# Fitting a nanobody to a Deinococcus DUF1795 protein

A surface that mixes hydrophobic and charged groups poses a chemical problem: covering the former releases water, while burying the latter is costly unless they find partners. This site on a Deinococcus DUF1795 domain-containing protein presents both, across helices, strands and loops.

Target sequence: MRHPCVLPVLLTAALGAAQAATFTSPRDGLSVTAPPGWLKRDVAGVTVKYAAPTTVQGFRPNINVVVQTLKTPMTLAQYYARSAADLKLLLPGGKILGNAPLTFGGIKGSQTTYQGRQGARTLYYQSAYILRGKKAYLITGTTLKGAGAEAALKKVMTPFVKSFRFTK

Starting nanobody: EVQLVESGGGLVQPGGSLRLSCTTSTSFGFVYATGWYRQAPGKQRELVASIDKYEITDYADSMKGRFTISRDNARNTVFLEMNNLTTEDTAVYYCNARLWGLLGFRASYWGQGTQVTVSS

Computed backbone of the complex, before any changes:
Amino acid sequence: MRHPCVLPVLLTAALGAAQAATFTSPRDGLSVTAPPGWLKRDVAGVTVKYAAPTTVQGFRPNINVVVQTLKTPMTLAQYYARSAADLKLLLPGGKILGNAPLTFGGIKGSQTTYQGRQGARTLYYQSAYILRGKKAYLITGTTLKGAGAEAALKKVMTPFVKSFRFTK
Amino acid sequence: EVQLVESGGGLVQPGGSLRLSCTTSTSFGFVYATGWYRQAPGKQRELVASIDKYEITDYADSMKGRFTISRDNARNTVFLEMNNLTTEDTAVYYCNARLWGLLGFRASYWGQGTQVTVSS
Repeated sequence: MRHPCVLPVLLTAALGAAQAATFTSPRDGLSVTAPPGWLKRDVAGVTVKYAAPTTVQGFRPNINVVVQTLKTPMTLAQYYARSAADLKLLLPGGKILGNAPLTFGGIKGSQTTYQGRQGARTLYYQSAYILRGKKAYLITGTTLKGAGAEAALKKVMTPFVKSFRFTK
Repeated sequence: EVQLVESGGGLVQPGGSLRLSCTTSTSFGFVYATGWYRQAPGKQRELVASIDKYEITDYADSMKGRFTISRDNARNTVFLEMNNLTTEDTAVYYCNARLWGLLGFRASYWGQGTQVTVSS
């Protein structure tokens, strides 16, 4: 006589706690929800960084949240124009691939996709940003250039950007 | 463009002190950390000290309590105070600015270097 196994809801609570946690920065007045399975890293000059659990051909995809103080307030158009010049000057092989409107944190912003070289690697970047007063809030995902890696990054970035909240 | 102006190097006796200055200006991106590195003849460039925009510091182990890094945010200037210098501290000292591009990529920029010579 055999009974069907009970289907226990396997909640691997030990696995999910840190990965699903809300990160709050009192200093920067914001919160985000950790991407599932990604690891938080403490990095100088960054509000928060998350690293992917696996690499892509030796590169570890990551997401950075950075808050920058502008000398004067800027419109999104001004920020984008300066960003294009900035990218050309500072990022080897830098090339904008796309730019589109994106609202997050209750503020109309933009998402710019671009590529650039680090050593022999060509990287793909997805940067979502909003401007409030003299502050720029940037969420930038980085992975290896390539259709599969880019699609995987987008899947993580979309809900992560939507999780952004001002706490001040 | 990024500009780094280093000053304060020179010749000093063993046991003496020097203060290096690094002033940064940029029309692009945002400097989030500034560091001092050094390279003695025949050796690899090594970190001396760095300081971020929140004044969190990092020191190479060999610098112990002899060197102090600090910043003046109003002047965009980072200082390295070097005390109890020995001949082993003789090197070219380079300022390095680490910055975020306006779209959130990382970049860095090096100064030309300033010579520190400790000799009796």

All structures and changes in binding here are computed, not measured. Numbering is sequential along each chain, with no antibody scheme. Each candidate makes its swaps in the best design so far.

## F28V/F30L

From what the model says, F28V/F30L likely has little effect on binding. In CDR1, Val28 keeps the target's Asp86 but gives up Ala85 and Leu89. Phe30 lies against target Gln68, Thr69 and Leu70, whereas Leu30 only grazes Gln68. Both rings appear dispensable, though neither swap is kept.

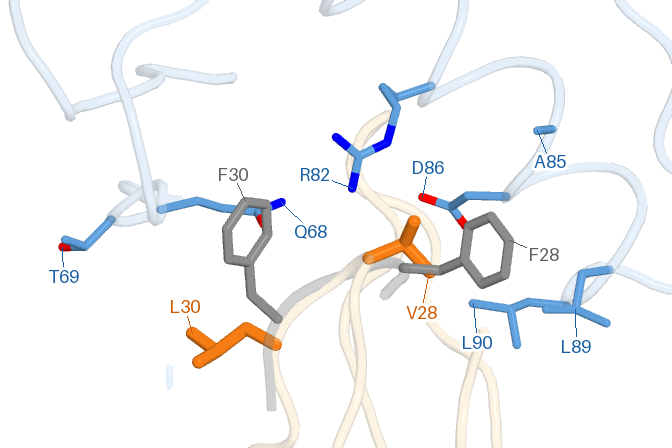
F28V/F30L near target Gln68 and Asp86, with old side chains gray, new ones orange and target residues blue. Here and below, any dashes link polar atoms that lie close in one sampled model; the text follows the consensus of the predictions, so the two can differ.

## Y54F/G101A

Y54F/G101A is predicted to be about as good a binder as the best design so far. Without its hydroxyl, binder residue 54 shifts from target Arg27 to Ala44. Ala101 gains a backbone hydrogen bond to target Gln68, while CDR1 loses some helix contacts. These changes may offset each other, and the starting design stays.

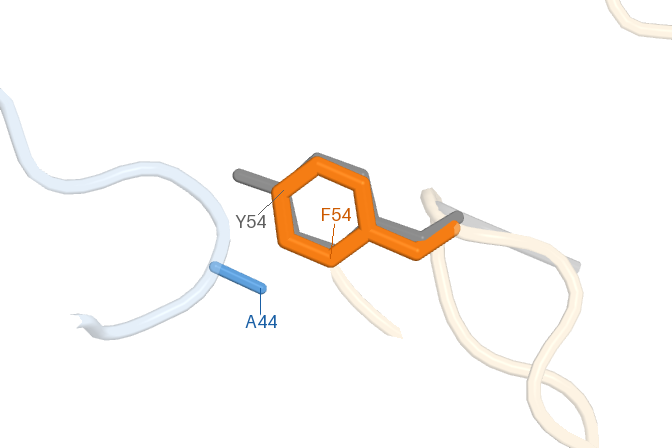
Y54F beside target Ala44, with the old binder laid onto the new pose.

## F30V/Y32K

In predicted binding, F30V/Y32K underperforms the best design so far. It removes rings that cover target residues 68 to 70, Ala44 and Gly45. No reliable pose emerges, so lost packing is only a possible cause.

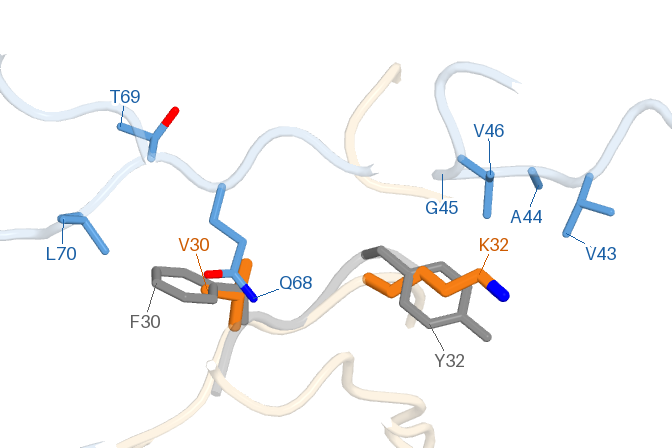
F30V/Y32K with target Ala44, Gly45, Gln68 and Leu70.

## G29S/L102V/F105L

The model suggests that G29S/L102V/F105L greatly diminishes binding. The binder's original Gly29, Leu102 and Phe105 all meet target Asp86, with Phe105 also reaching nearby leucines and tyrosines. The candidate cannot be placed confidently, and no single swap can be blamed.

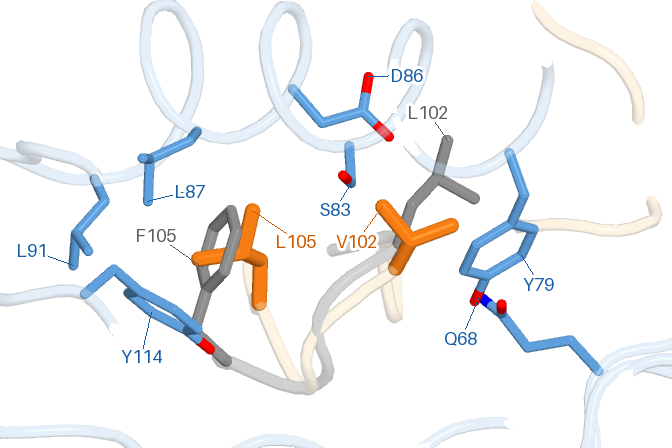
L102V/F105L among target Tyr79, Asp86, Leu87 and Tyr114.

## Y32V/L102R

Y32V/L102R is computed to be a better binder than the best design so far. In CDR3, Arg102 preserves leucine's backbone hydrogen bonds and its packing along target Tyr79, Arg82, Ser83 and Asp86, and adds a salt bridge to Asp86. A long chain with a positive tip plausibly suits this spot. However, Val32 also loosens contact with target Ala44 and Gly45, and binder Asp52 bonds to the Gly45 backbone, so the credit cannot be separated. Both swaps carry forward.

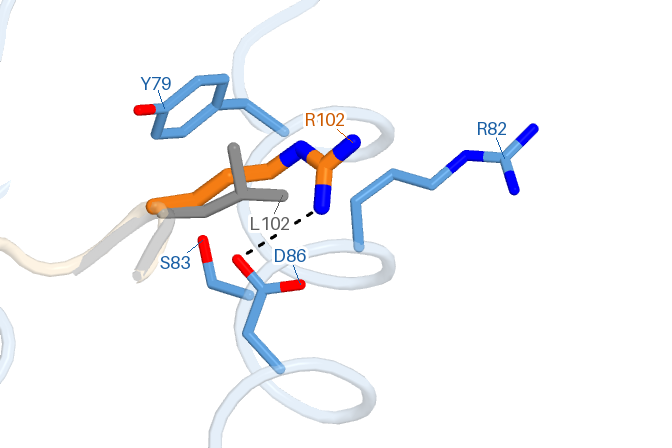
L102R against target Tyr79, Arg82, Ser83 and Asp86.

## L103W/G104F

The modelled binding of L103W/G104F falls far below that of the best design so far. Binder Leu103 nestles among target Leu87, Thr112, Tyr114 and Tyr129, its backbone bonded to Tyr114, Ser127 and Thr140. Large rings here and at neighbouring Gly104 probably do not fit, though there is no dependable pose to confirm it.

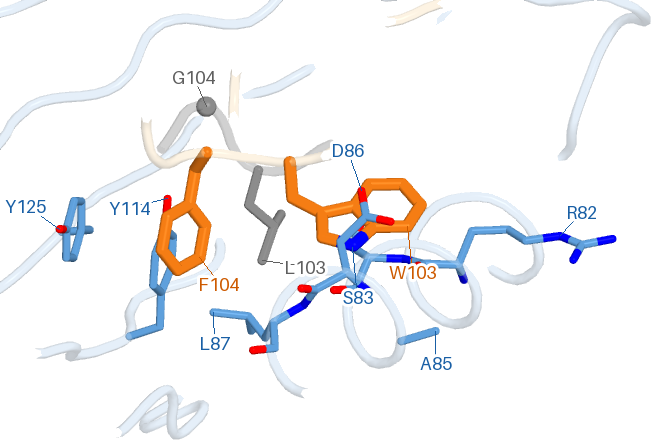
L103W/G104F laid onto the earlier design's pose, near target Ser83, Leu87 and Tyr114.

## F105V

According to the model, F105V likely leaves binding about unchanged. Binder Val105 reaches less surface but retains target Leu87, Leu90 and Tyr114, including the backbone bond to Tyr114. Binder Arg106 also gains a hydrogen bond to target Thr142. The ring seems optional, but with no gain Phe105 stays.

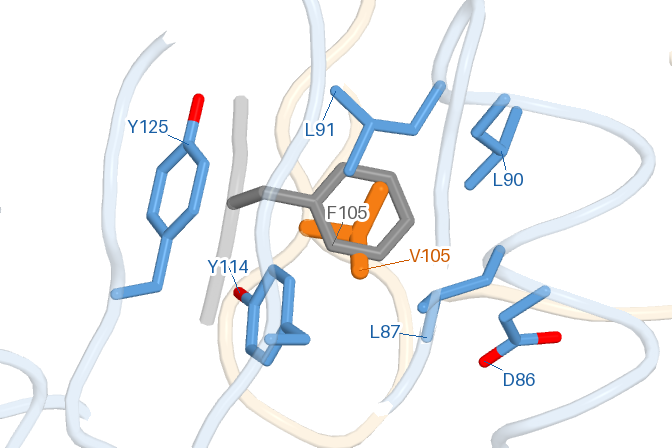
F105V among target Leu87, Leu90, Leu91 and Tyr114.

## D52Q/R102I/L103M

D52Q/R102I/L103M is predicted to be a far worse binder than the best design so far. Isoleucine cannot form the salt bridge to target Asp86, and the other swaps alter the partners of target Gly45 and Tyr114. With the new pose uncertain, any of these could matter.

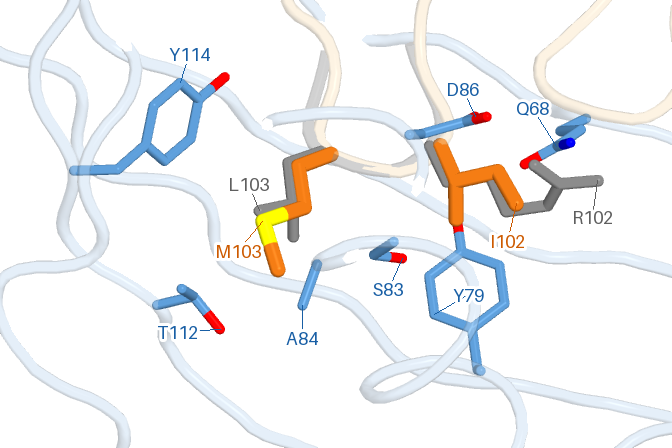
R102I/L103M near target Tyr79, Asp86 and Tyr114.

## G29S/I56A/F105Y

In computed binding, G29S/I56A/F105Y trails the best design so far by a wide margin. Binder residue 29 trades its backbone bond to target Asp86 for a bond to the Thr69 backbone, and the flanking rings lose packing. Ala56 leaves target Arg27, while Tyr105 loses target Asp86, Leu91 and Tyr125. Valine loses those same contacts harmlessly, so the CDR1 disturbance or the added hydroxyl seems a likelier cause.

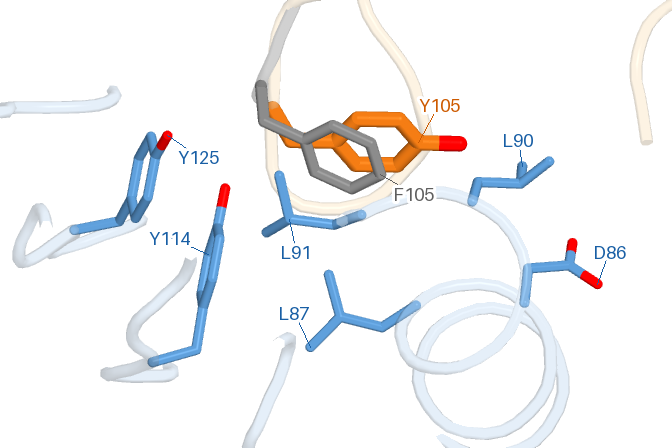
F105Y with target Leu87, Leu90, Tyr114 and Tyr125.

## W100T

From what the model says, W100T likely enhances binding. In CDR3, Trp100 rests on target Val46, Asn64 and Val66, whereas Thr100 hydrogen-bonds to Gln68. This lone swap suggests that a small polar group suits the position better than a broad ring. Thr100 carries forward.

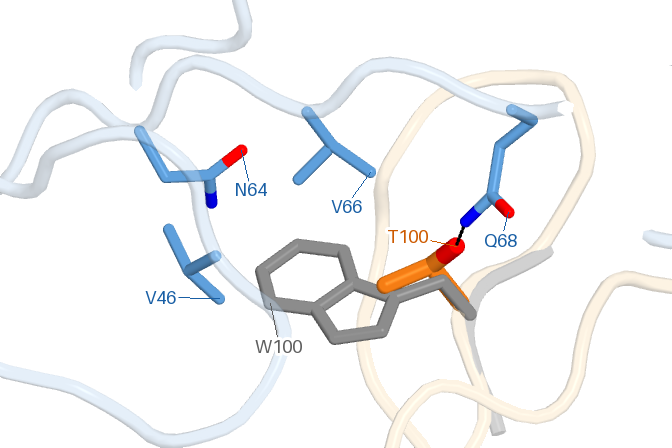
W100T beside target Val46, Asn64, Val66 and Gln68.

## V32Y/I56D

V32Y/I56D is expected to bind about as well as the best design so far. Tyr32 adds packing against target Val46, and Asp56 in CDR2 turns a glancing contact with target Arg27 into a salt bridge. The contacts do not explain why no gain follows, and the candidate is set aside.

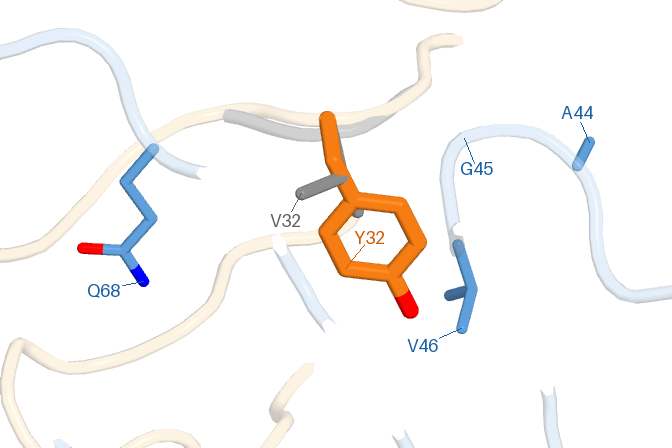
V32Y near target Ala44, Gly45 and Val46.

## G29K/V32A

In predicted binding, G29K/V32A greatly underperforms the best design so far. Lys29 loses glycine's backbone bond to target Asp86, binder Phe30 takes Phe28's place against the helix, and Ala32 only brushes target Gly45. Glycine may permit a loop shape that both lysine and serine disfavor, though neither is tested alone.

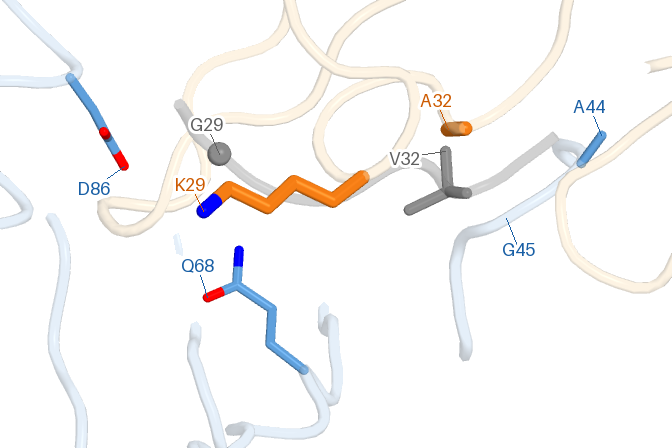
G29K/V32A with target Ala44, Gly45 and Asp86.

## Y54Q/T100F

The model indicates that Y54Q/T100F likely diminishes binding. Binder Tyr54 by now covers target Arg27, Asp28 and Gly45 and hydrogen-bonds to Asp28 and Thr47; glutamine merely skims Arg27. Phe100 exchanges the bond to target Gln68 for tryptophan-like packing on Val46 and Val66. Either loss could contribute.

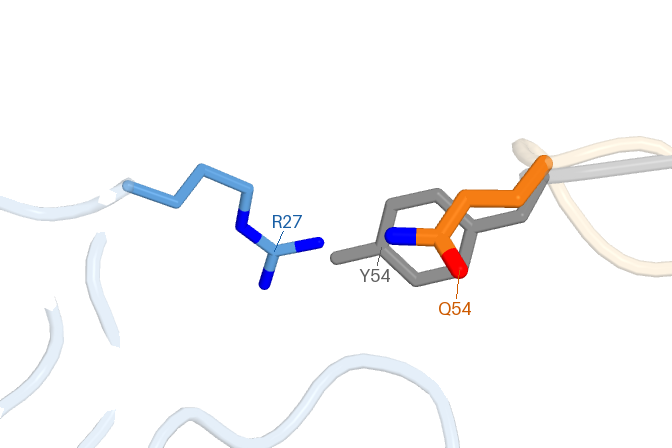
Y54Q beside target Arg27, with the old binder laid onto the new pose.

## F28G/D52S/I56D

F28G/D52S/I56D is modelled as a better binder than the best design so far. Gly28 surrenders most of the ring's contact with the target helix. Ser52 keeps target Ala44 but releases Gly45, binder Ala33 settles against Ala44, and Asp56 pairs with target Arg27. That salt bridge brings no net gain alongside V32Y, so it may not be the whole explanation. All three swaps carry forward.

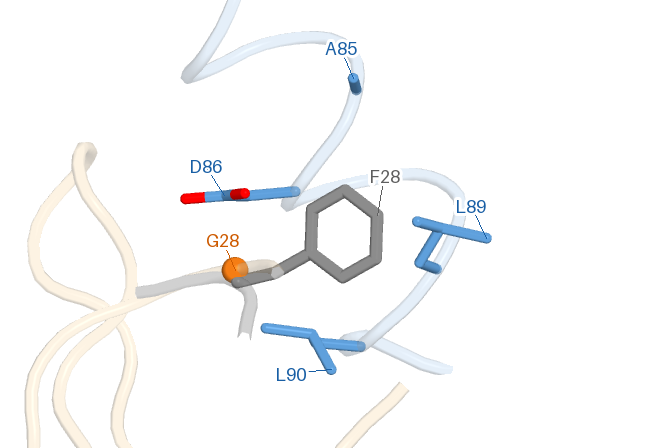
F28G near target Ala85, Asp86, Leu89 and Leu90.

## A33L

The predicted binding of A33L parallels that of the best design so far. Either CDR1 side chain touches target Ala44, and leucine's extra carbons find no new partner. Ala33 stays.

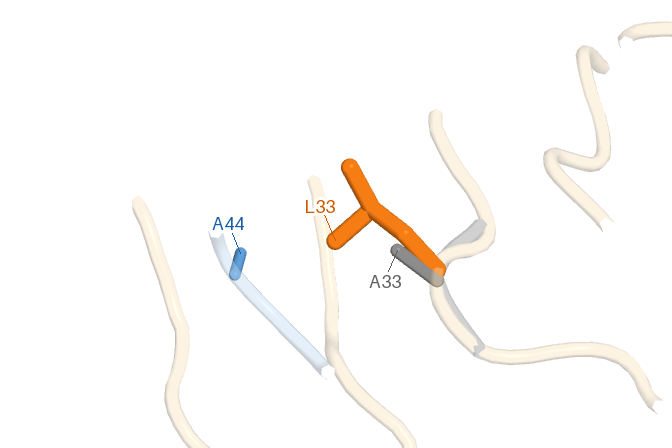
A33L beside target Ala44.

## G28A/R102K

Going by the model, G28A/R102K likely makes little difference to binding. Ala28 picks up target Leu89 and Leu90, while Lys102 reproduces arginine's contacts, including the salt bridge to target Asp86. Either long cation apparently serves, and neither swap is kept.

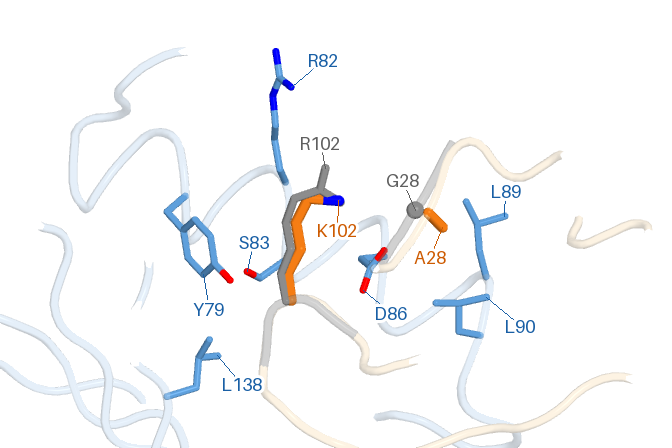
G28A/R102K with target Tyr79, Asp86, Leu89 and Leu90.

## What this target wants

The best design overall combines F28G/Y32V/D52S/I56D/W100T/L102R. It has a confidently modelled interface and is predicted to bind far better than the start.

Final sequence: EVQLVESGGGLVQPGGSLRLSCTTSTSGGFVVATGWYRQAPGKQRELVASISKYEDTDYADSMKGRFTISRDNARNTVFLEMNNLTTEDTAVYYCNARLTGRLGFRASYWGQGTQVTVSS

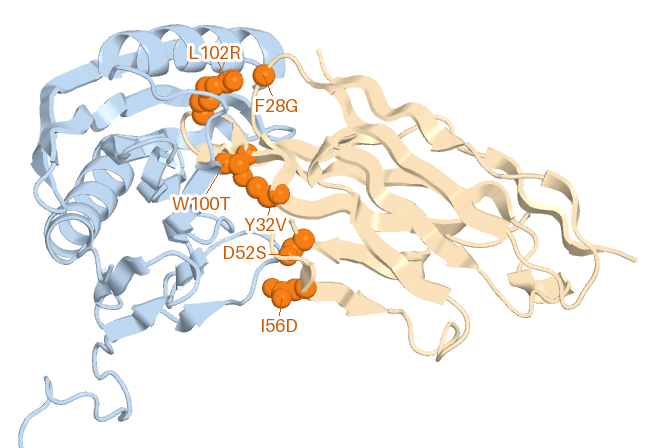
The final complex, with the target pale blue, the binder pale orange and side chains that differ from the start as orange spheres.

The predictions favor an interface centered on CDR3. Binder position 102 suits a long positive side chain facing target Asp86. Leu103 supplies hydrophobic packing and backbone hydrogen bonds to the target's strands, and position 105 accepts phenylalanine or valine against the helix leucines. At position 100, small, polar threonine is preferred to a large ring.

Around this core, the favored binder keeps Gly29 bonded to target Asp86, with Tyr54 and Asp56 facing target Asp28 and Arg27. Small residues suffice at binder positions 28, 32 and 52. The changes to avoid are replacing Gly29, crowding positions 103 and 104 with rings, and putting valine or isoleucine at 102, although each warning rests on candidates with several swaps.